# Swaps in an antibody Fv against janus-B

The target was sex-regulated protein janus-B (janB) from Drosophila pseudoobscura pseudoobscura.

Target sequence (residues unprefixed): MKILNCFSLIGQCAKPILRTYTSPAADLLKLPRVDIKEGKLRYLLLSVYIHGETKHARTVVRGWNTDSHDDIYYKNVRAMEKLGLCTKCLGGGKMDNDESARKIKIHGSCKTFGAANHHKTKEILLSSSKYKNFNITVKK

Starting Fv (heavy chain H: and light chain L:, each numbered sequentially): VH: EVQLVESGGGLVKPGGSLRLSCAASGFTFSDYSMSWVRQTPEKRLEWVAYISYGGSYTYFPDSVQGRFTISRDNAKNSLYLQMNSLRAEDTAVYYCTRDEWGDYEGFDYWGQGTTVTVSS VL: DIVMTQTPLSLSVTPGQPASISCKSSQSLLDSDGKTYLNWYLQKPGQSPQLLIYEVSNRFSGVPDRFSGSGSGTDFTLKISRVEAEDVGVYYCMQGTHFPYTFGGGTKVEIK

This is the structural model for those sequences.
């Protein structure tokens, strides 16, 4: 349990109520790959996987205008646990998402989880229908 | 050389409106977020508006929220502050300021300022 | 809003002597990105403010090396190793870690 980076503090990861309606595999495939707000954001790059099955992990981008990267992490961990899914943070950073300019600037790091691979984040954004035509730059 | 030149200040009665302008030169205007900062007669500095480099994201402190709007025209290298429902406490010198993306969350270049006086 | 408290309110310095200005914030200015967005500005008589120091200790372009910044968390200091006549004016600290951005009340530096 603890070696899988699931938060054992709440214990909800072990017995999801939603299993009778969908499988964790289906829920994993339906997760939005990109969920970012507009504006100046903190973001995390997250690996989401079925508990105990890291070979089928899906990498997702989550960017919100909160005061802390930890807020983004804990909110996402709680949401994934309700689906029977575990979350590992691959690092973080900051974004400036100006959608009217169709521009995203990516930079920075997260103190708790280190810097994300911003080029991977850019690839994921460009794979999405909303952001595929954006000018996305990475600054060190 | 970075230059920011404000205009549009003046005397206005409480409840009135003014529109400030800022002309930018010496840099690629569309690459920078911009802000307005005011200095009260007591010489206190207060940030009053922020706009992203494309104009899609704006931010205001509570003291002016709902009364001020900020806009930009990147084709004209111009920044604007629309001030409505003006109050005596809005009396200040208003500075146009530039923000550098990523490094110093704040204002690297300032204009010379334009004076707004709100009195009956 | 984050309150920024500067001390002293004014400072008279003999030319060539050091000066030190304190800035304290009501909350930590350490961002979750690991950086501390604390800036220093100088407003010379009759001029607009100009950036001196960003991110606690980095001198902005063209700023002489007699200016240095230090500090962490809630406590920050600007030092002038040898005050010159051109250094007179009002010094402001500013935090950019938390919205809204807020300034200190200012410290007036004069030559004695």
């Amino acid at each position: 349990m603890k070696i899988l980076n699931c938060f054992s503090l709440i214990g909800q990861c072990a017995k999801p109520i939603l299993r009778t309606y969908t499988s964790p595999a289906a829920d994993l495939l339906k997760l939005p790959r990109v969920d970012i707000k507009e504006g100046k954001l903190r973001y995390l790059l997250l690996s989401v996987y079925i508990h105990g099955e890291t070979k089928h992990a899906r990498t997702v981008v989550r960017g919100w205008n909160t005061d802390s990267h930890d807020d983004i992490y804990y909110k996402n961990v709680r949401a994934m646990e309700k689906l029977g899914l575990c979350t590992k943070c691959l690092g973080g950073g900051k974004m400036d998402n100006d959608e009217s300019a169709r521009k995203i600037k990516i930079h920075g790091s997260c103190k708790t989880f280190g810097a994300a691979n911003h080029h991977k984040t850019k690839e994921i954004l460009l794979s999405s229908s909303k952001y595929k035509n954006f000018n996305i730059t990475v600054k060190k | 050389e970075v230059q920011l030149v404000e205009s549009g200040g003046g005397l206005v009665k409480p409840g009135g409106s003014l529109r400030l302008s800022c002309a930018a030169s010496g840099f690629t205007f569309s690459d920078y977020s911009m802000s307005w900062v005011r200095q009260t007669p007591e010489k206190r500095l207060e940030w009053v508006a922020y706009i992203s480099y494309g104009g899609s994201y704006t931010y205001f402190p509570d003291s002016v929220q709902g009364r001020f709007t900020i806009s930009r025209d990147n084709a004209k290298n111009s920044l604007y502050l629309q001030m409505n429902s003006l109050r005596a406490e809005d009396t200040a010198v208003y500075y146009c300021t530039r923000d550098e993306w990523g490094d110093y969350e704040g204002f690297d270049y300032w204009g010379q300022g334009t004076t707004v006086t709100v009195s009956s | 809003d984050i309150v920024m408290t500067q001390t002293p309110l004014s400072l008279s310095v003999t030319p060539g002597q050091p000066a030190s200005i304190s800035c304290k914030s009501s909350q930590s200015l350490l961002d979750s990105d690991g950086k501390t967005y604390l800036n220093w500005y100088l407003q010379k008589p009759g001029q607009s403010p100009q950036l001196l120091i960003y991110e606690v200790s980095n001198r902005f372009s063209g700023v002489p090396d007699r200016f240095s910044g230090s500090g962490s968390g809630t406590d920050f200091t600007l030092k002038i190793s040898r005050v010159e006549a051109e250094d007179v004016g009002v010094y402001y600290c500013m935090q950019g870690t938390h919205f809204p951005y807020t300034f200190g009340g200012g410290t007036k530096v004069e030559i004695k």

All complex structures were predicted, and effects on binding were computed from their interfaces rather than measured.

## Trial 1: H:W101S and L:D33L

The swaps H:W101S in CDR-H3 and L:D33L in CDR-L1 gave a probable loss in predicted binding. They removed a large aromatic ring and a negative charge. Neither this variant nor the starting design had a reliable pose, so contacts could not explain the result. The starting design remained the baseline.

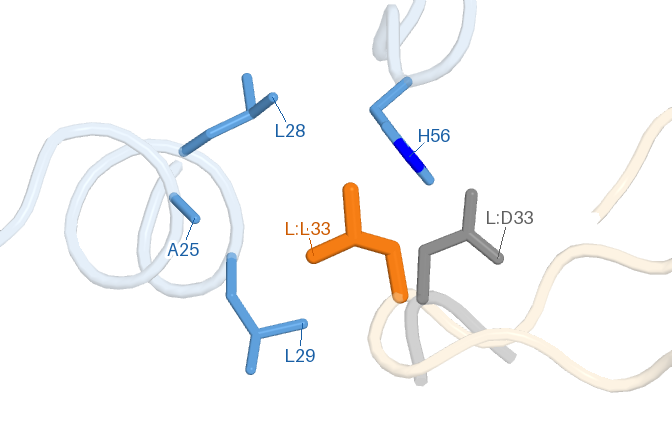
L:D33L near Ala25, Leu28, Leu29 and His56, with the old binder overlaid on the new pose (old side chain gray, new orange, target residues blue). Here and below, any dashes link polar atoms that lie close in one sampled model; the text counts only contacts that most of the models share.

## Trial 2: H:S30Y and L:D31W

Pairing H:S30Y in CDR-H1 with L:D31W in CDR-L1 probably diminished predicted binding. Two small polar residues became aromatic, but the binder's placement stayed too uncertain to interpret. Neither swap was kept.

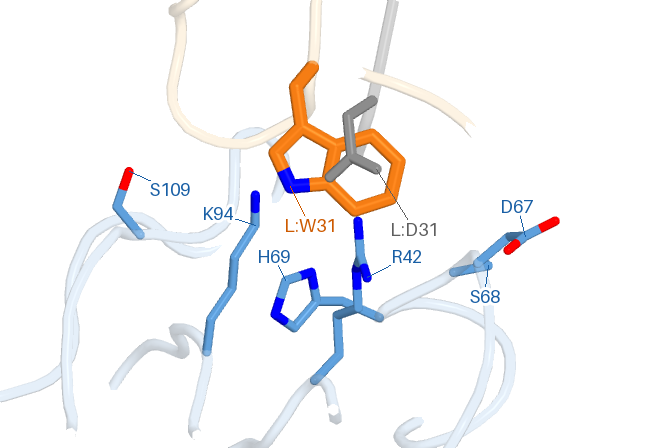
L:D31W among Arg42, Asp67, Ser68, His69, Lys94 and Ser109.

## Trial 3: H:Y104W and L:F99W

Together, H:Y104W in CDR-H3 and L:F99W in CDR-L3 were predicted to boost binding greatly. A well-defined pose emerged, with L:Trp99 lying against the target's Lys40, whose long hydrocarbon stem suits an aromatic ring. H:Trp104 made no lasting contact. Neither swap was tested alone, and both entered the baseline.

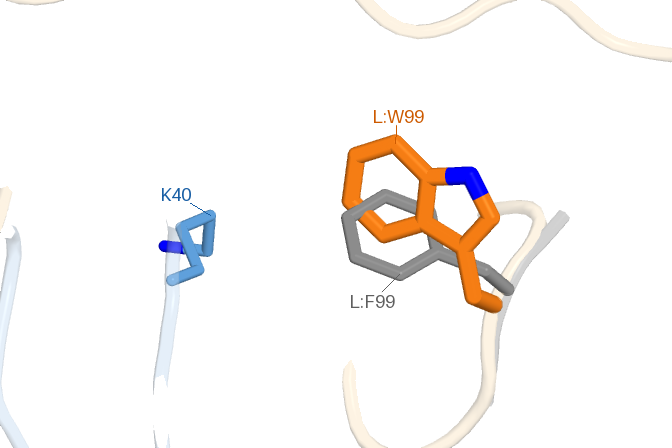
L:F99W beside Lys40.

## Trial 4: H:Y53W, L:S32I and L:G34W

A large predicted loss followed H:Y53W in CDR-H2 with L:S32I and L:G34W in CDR-L1. H:Tyr53 had hydrogen-bonded to the backbones of Asp96 and Lys103, L:Ser32 had hydrogen-bonded to Arg42 and His69, and L:Gly34 had grazed Lys111. The pose became unreliable, perhaps because both hydroxyls were lost while bulk was added. The baseline stood.

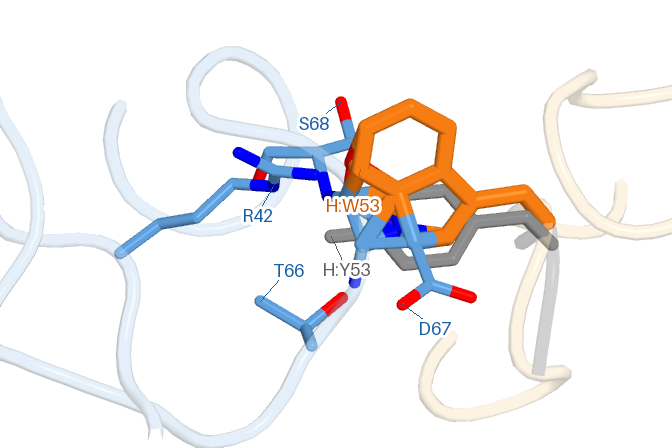
H:Y53W near Arg42, Thr66, Asp67 and Ser68, with the old binder overlaid on the new pose.

## Trial 5: H:E105Y, L:W99F and L:Y101W

Combining H:E105Y in CDR-H3 with L:W99F and L:Y101W in CDR-L3 was predicted to diminish binding sharply. H:Glu105 had formed a salt bridge with Lys40, which neutral tyrosine could not replace. L:Phe99 lost the packing against that lysine, while L:Trp101 only brushed it, as before. Poorer engagement of Lys40 was a plausible cause, and the set was dropped.

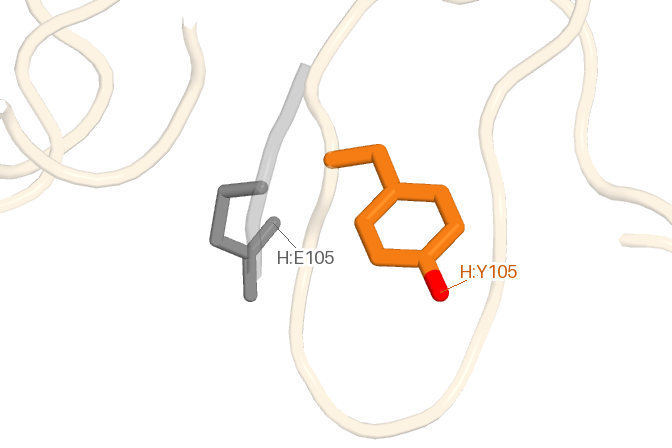
H:E105Y, with the old binder overlaid on the new pose and no target residue close enough to draw.

## Trial 6: H:S56H, L:L30W, L:S32T and L:G34Q

H:S56H in CDR-H2, joined by L:L30W, L:S32T and L:G34Q in CDR-L1, produced a large predicted loss. H:Ser56 had hydrogen-bonded to Glu38 and nestled against Asp98 and Ser100, while L:Ser32 had fitted against Ser68 and His69. The other two positions had skimmed Lys111. Every swap added bulk, so crowding may explain why no dependable pose remained. None was kept.

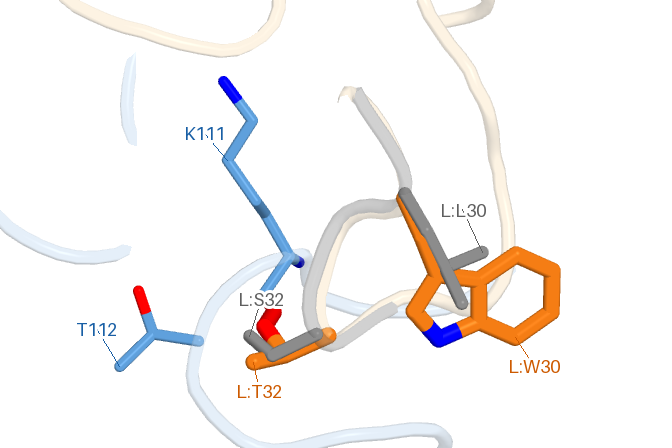
L:S32T and L:L30W near Lys111 and Thr112, with the old binder overlaid on the new pose.

## Trial 7: H:T97A, H:D99E, H:E100T, L:W99F and L:Y101W

A slight predicted gain came from H:T97A, H:D99E and H:E100T in CDR-H3 with L:W99F and L:Y101W in CDR-L3. H:Glu99 formed a salt bridge with Lys40 that the shorter aspartate had not made. H:Ala97 and H:Thr100 had no stable contacts, the latter giving up a faint touch on Lys139. L:Phe99 still rested against Lys40, and L:Trp101 grazed it.

All five swaps joined the baseline. The same light-chain pair had appeared in trial 5, which suggested that H:E105Y had been the liability there.

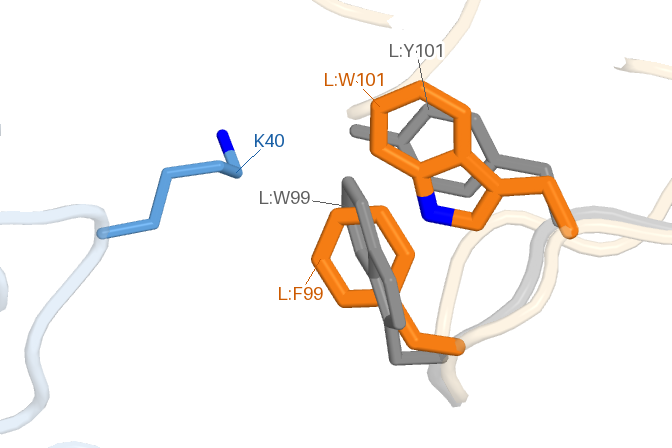
L:W99F and L:Y101W beside Lys40.

## Trial 8: H:E99Y, H:T100E, H:W104L and H:G106A

The CDR-H3 swaps H:E99Y, H:T100E, H:W104L and H:G106A were predicted to boost binding and were carried forward. H:Tyr99 traded the Lys40 salt bridge for a light touch, while the restored H:Glu100 paired with Lys139. H:Leu104 and H:Ala106, like their predecessors, held no steady contact.

Elsewhere, H:Tyr57 gained a hydrogen bond to Asp96, and H:Trp101 gained packing against Lys94 and Met95. The altered loop may have seated that tryptophan better.

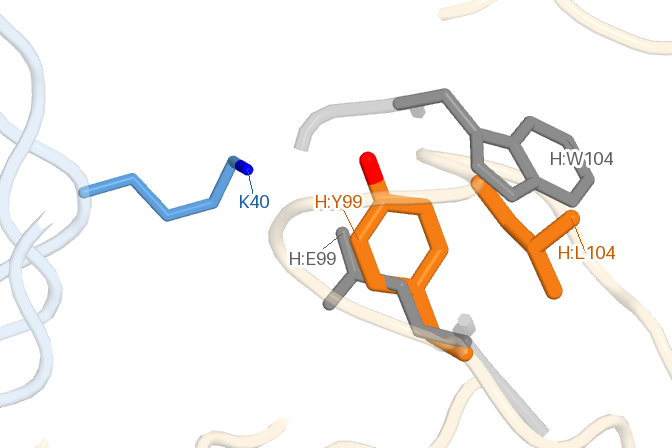
H:W104L and H:E99Y with Lys40.

## Trial 9: H:D103E

On its own, H:D103E in CDR-H3 yielded a slight predicted gain and entered the baseline. The longer acid brushed His107 instead of Lys140, and H:Trp101 lost a backbone hydrogen bond to Lys139. These contacts did not explain the improvement.

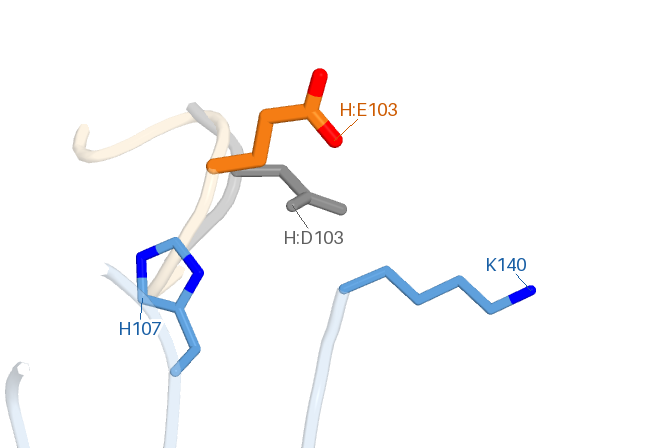
H:D103E with His107 and Lys140.

## Trial 10: H:E103D, H:E105D and H:Y109I

Predicted binding diminished with H:E103D, H:E105D and H:Y109I in CDR-H3. H:Asp105 lost the Lys40 salt bridge and merely grazed His107, and neither residue at H:109 engaged the target. A new salt bridge from H:Asp103 to Lys139 and added hydrogen bonds elsewhere did not compensate. H:105 may need glutamate's reach as well as its charge. The baseline was unchanged.

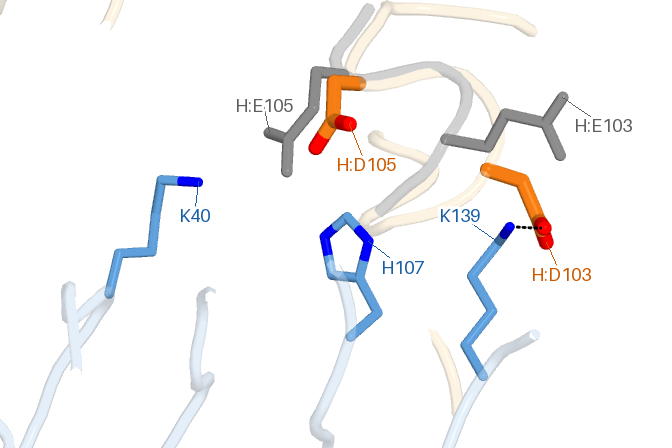
H:E103D and H:E105D with Lys40, His107 and Lys139.

## Trial 11: L:G96D and L:F99Y

The CDR-L3 pair L:G96D and L:F99Y brought a predicted loss and was discarded. L:Asp96, like the glycine, found no target partner, and L:Tyr99 only skimmed Lys40 and Asp67. Farther away, hydrogen bonds from H:Asp31 to Lys105 and from H:Tyr53 to Asp96 disappeared, although packing against Glu38 increased. The added charge may have shifted how the binder sat.

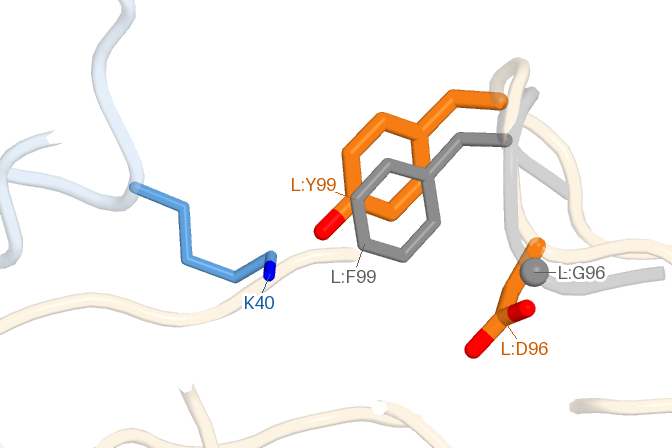
L:F99Y and L:G96D with Lys40.

## Trial 12: L:F99Y

Tested alone, L:F99Y left predicted binding about the same. The ring's contact with Lys40 loosened, while this model showed salt bridges from H:Glu100 to Lys139 and from H:Glu103 to Lys140. The baseline kept phenylalanine, but tolerance of the added hydroxyl pointed to L:G96D as the problem in trial 11.

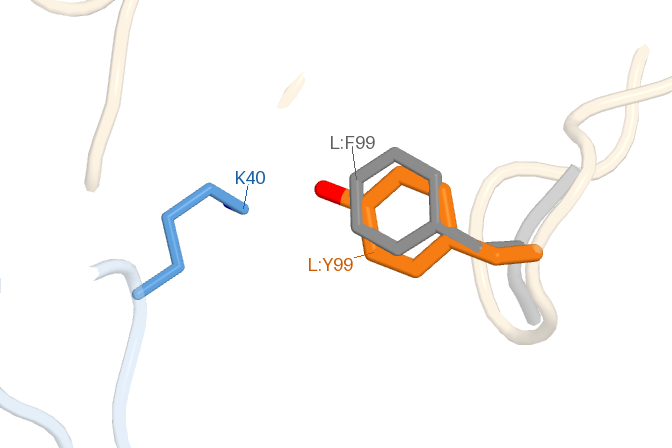
L:F99Y beside Lys40.

## Trial 13: H:A106Y, L:G96S and L:F99Y

H:A106Y in CDR-H3 with L:G96S and L:F99Y in CDR-L3 was predicted to diminish binding greatly. L:Tyr99 preserved the packing against Lys40, and the other two positions lacked stable contacts before and after. However, H:Trp101 lost its packing against Lys94, Met95 and Asp96. A bulky tyrosine at H:106 may have distorted the loop. The baseline held.

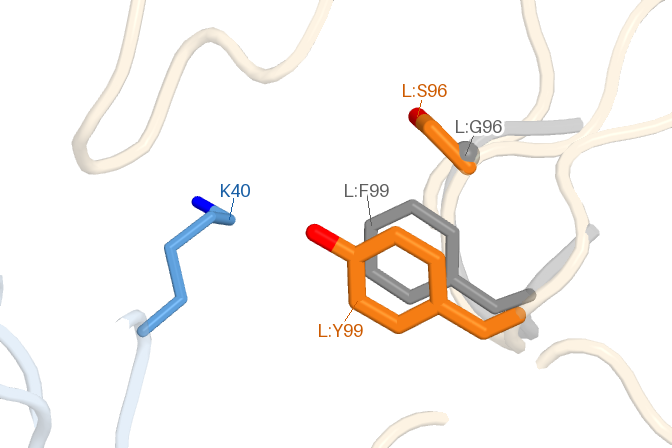
L:F99Y and L:G96S with Lys40.

## Trial 14: H:Y53R, L:L30E, L:D33Q and L:F99E

The swaps H:Y53R, L:L30E, L:D33Q and L:F99E, spread over CDR-H2, CDR-L1 and CDR-L3, gave a large predicted loss. H:Tyr53 had lain against Lys103 and Lys105, which might repel arginine. L:Asp33 had formed a salt bridge with Lys94, impossible for neutral glutamine. L:Phe99 had leaned on Lys40, and L:Leu30 had brushed Lys111. The variant could not be placed reliably and was dropped.

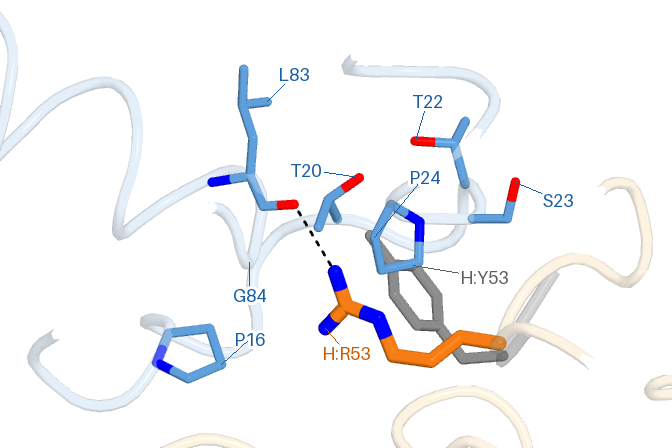
H:Y53R near Pro16, Thr20, Pro24 and Leu83, with the old binder overlaid on the new pose.

## Trial 15: L:K35R, L:G96S, L:T97E, L:H98R and L:F99Y

L:K35R in CDR-L1 with L:G96S, L:T97E, L:H98R and L:F99Y in CDR-L3 delivered a predicted gain. L:Glu97 turned a marginal contact with Arg42 into a salt bridge. L:Arg98, where histidine had found no partner, packed and formed a salt bridge with Asp67, despite lying near the like-charged Arg42. Matching this pair of opposite target charges plausibly helped.

L:Arg35 grazed His107 as lysine had, L:Ser96 made no lasting contact, and L:Tyr99 touched Lys40 only lightly. H:Trp101 gained contacts with Lys40 and Lys139, and the intermittent bridge from H:Glu100 to Lys139 appeared again. All five swaps were kept. Because they included L:G96S and L:F99Y, suspicion for trial 13 fell more firmly on H:A106Y.

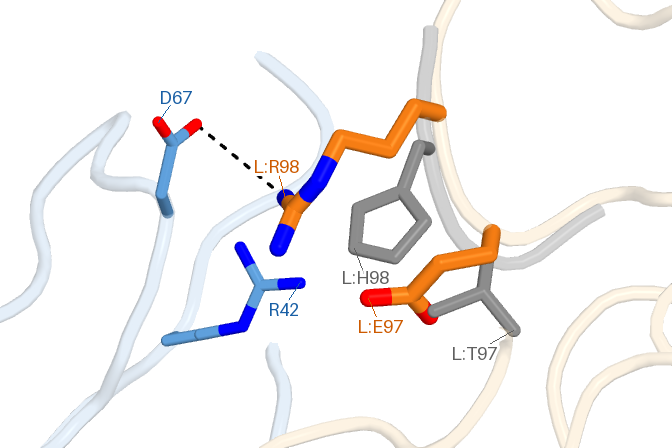
L:H98R and L:T97E with Arg42 and Asp67.

## Trial 16: H:E103Y and L:R35K

A steep predicted loss accompanied H:E103Y in CDR-H3 and L:R35K in CDR-L1. Both old residues had only skimmed His107, so their contacts did not explain why the pose became uncertain. Earlier baselines had tolerated L:Lys35, making the change from acid to aromatic at H:103 the likelier cause. Neither swap was retained.

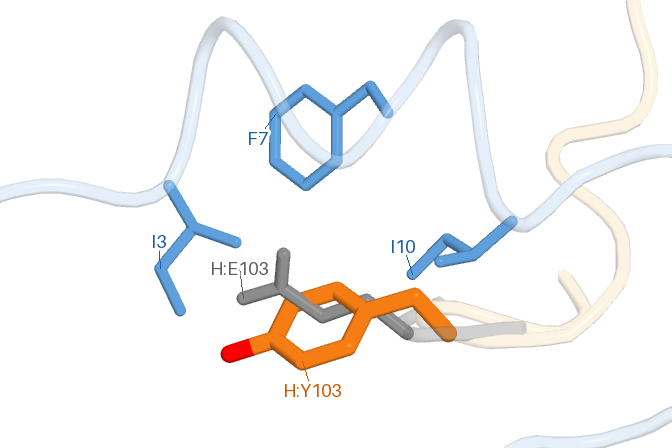
H:E103Y near Ile3, Phe7 and Ile10, with the old binder overlaid on the new pose.

## Trial 17: L:R35L

The single CDR-L1 swap L:R35L was predicted to diminish binding. Leucine lost the faint His107 contact, and hydrogen bonds from H:Ser56 to Ser100 and from H:Trp101 to Lys139 also vanished. A long, positive side chain here may have supported the interface indirectly. Arginine stayed in the baseline.

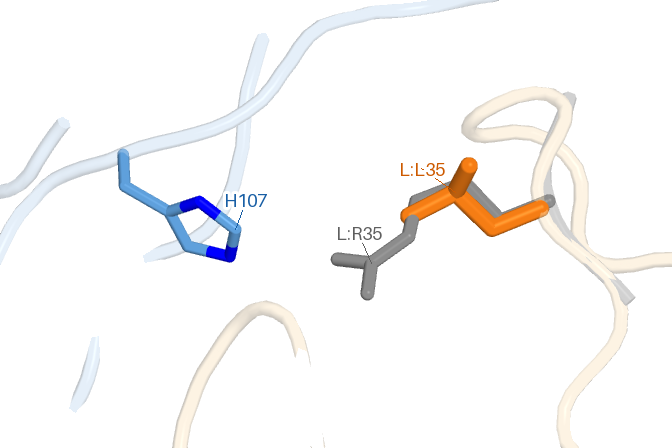
L:R35L beside His107.

## Trial 18: H:W101Y, H:E103R and L:D31W

Introducing H:W101Y and H:E103R in CDR-H3 with L:D31W in CDR-L1 led to a large predicted loss. H:Trp101 had covered a broad patch comprising Lys40, Lys94 to Asp96, Lys105 to His107, and Lys139. L:Asp31 had formed salt bridges with Arg42 and Lys94, and H:Glu103 had grazed His107. No trustworthy pose remained, possibly because a smaller ring and a more positive charge suited this basic surface poorly. The swaps were discarded.

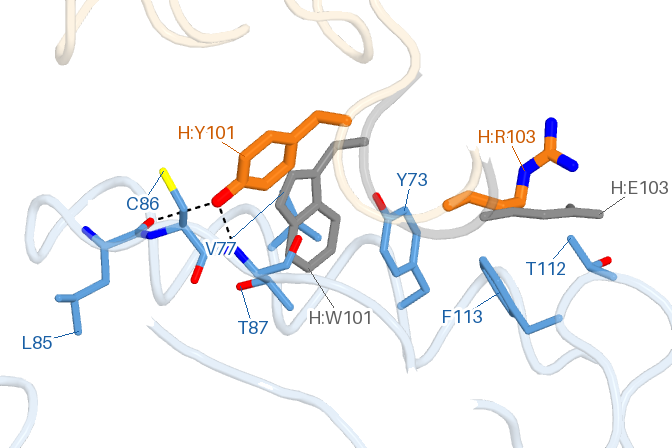
H:W101Y and H:E103R near Tyr73, Val77, Leu85 and Phe113, with the old binder overlaid on the new pose.

## The resulting design

The best design came from trial 15, with a confidently modelled interface and a large predicted gain over the start. Its heavy chain carried H:T97A, H:D99Y, H:D103E, H:Y104L and H:G106A. Its light chain carried L:K35R, L:G96S, L:T97E, L:H98R, L:F99Y and L:Y101W.

Final sequence: VH: EVQLVESGGGLVKPGGSLRLSCAASGFTFSDYSMSWVRQTPEKRLEWVAYISYGGSYTYFPDSVQGRFTISRDNAKNSLYLQMNSLRAEDTAVYYCARYEWGELEAFDYWGQGTTVTVSS VL: DIVMTQTPLSLSVTPGQPASISCKSSQSLLDSDGRTYLNWYLQKPGQSPQLLIYEVSNRFSGVPDRFSGSGSGTDFTLKISRVEAEDVGVYYCMQSERYPWTFGGGTKVEIK

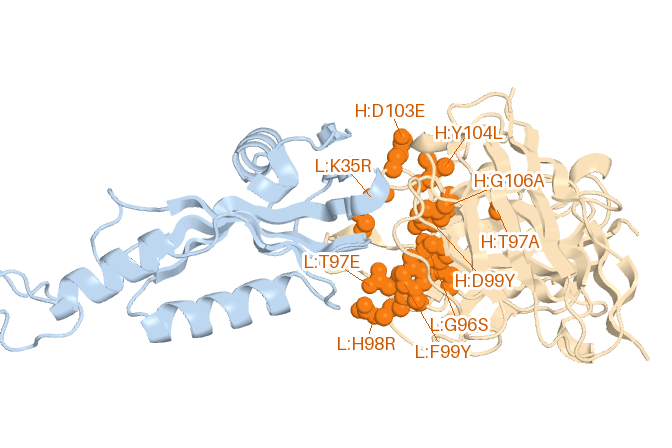
The whole complex, with the target pale blue, the binder pale orange and side chains that differ from the start as orange spheres.

## What janus-B wants from a binder

The predictions favored acids facing the target's basic residues: H:Glu105 at Lys40, H:Glu100 at Lys139, H:Asp31 at Lys103, and L:Asp31, L:Asp33 and L:Glu97 around Arg42 and Lys94. L:Arg98 supplied the opposite charge for Asp67.

They also favored aromatics at H:Trp101 and H:Tyr53 to cover the target's strands, with H:Tyr50, H:Tyr57 and H:Tyr99 gathered around Lys40. Small polar side chains suited the close fits at H:Ser56 and L:Ser32. Even positions with little contact seemed to matter, with preferences for an acid at H:103, a small residue at H:106 and a basic one at L:35.

The predictions disfavored removing or shortening the key acids, replacing H:Trp101 or H:Tyr53, enlarging the closely fitted serines, and putting an acid at L:96. Most swaps were tested in groups, so these preferences for individual positions remained largely inferences.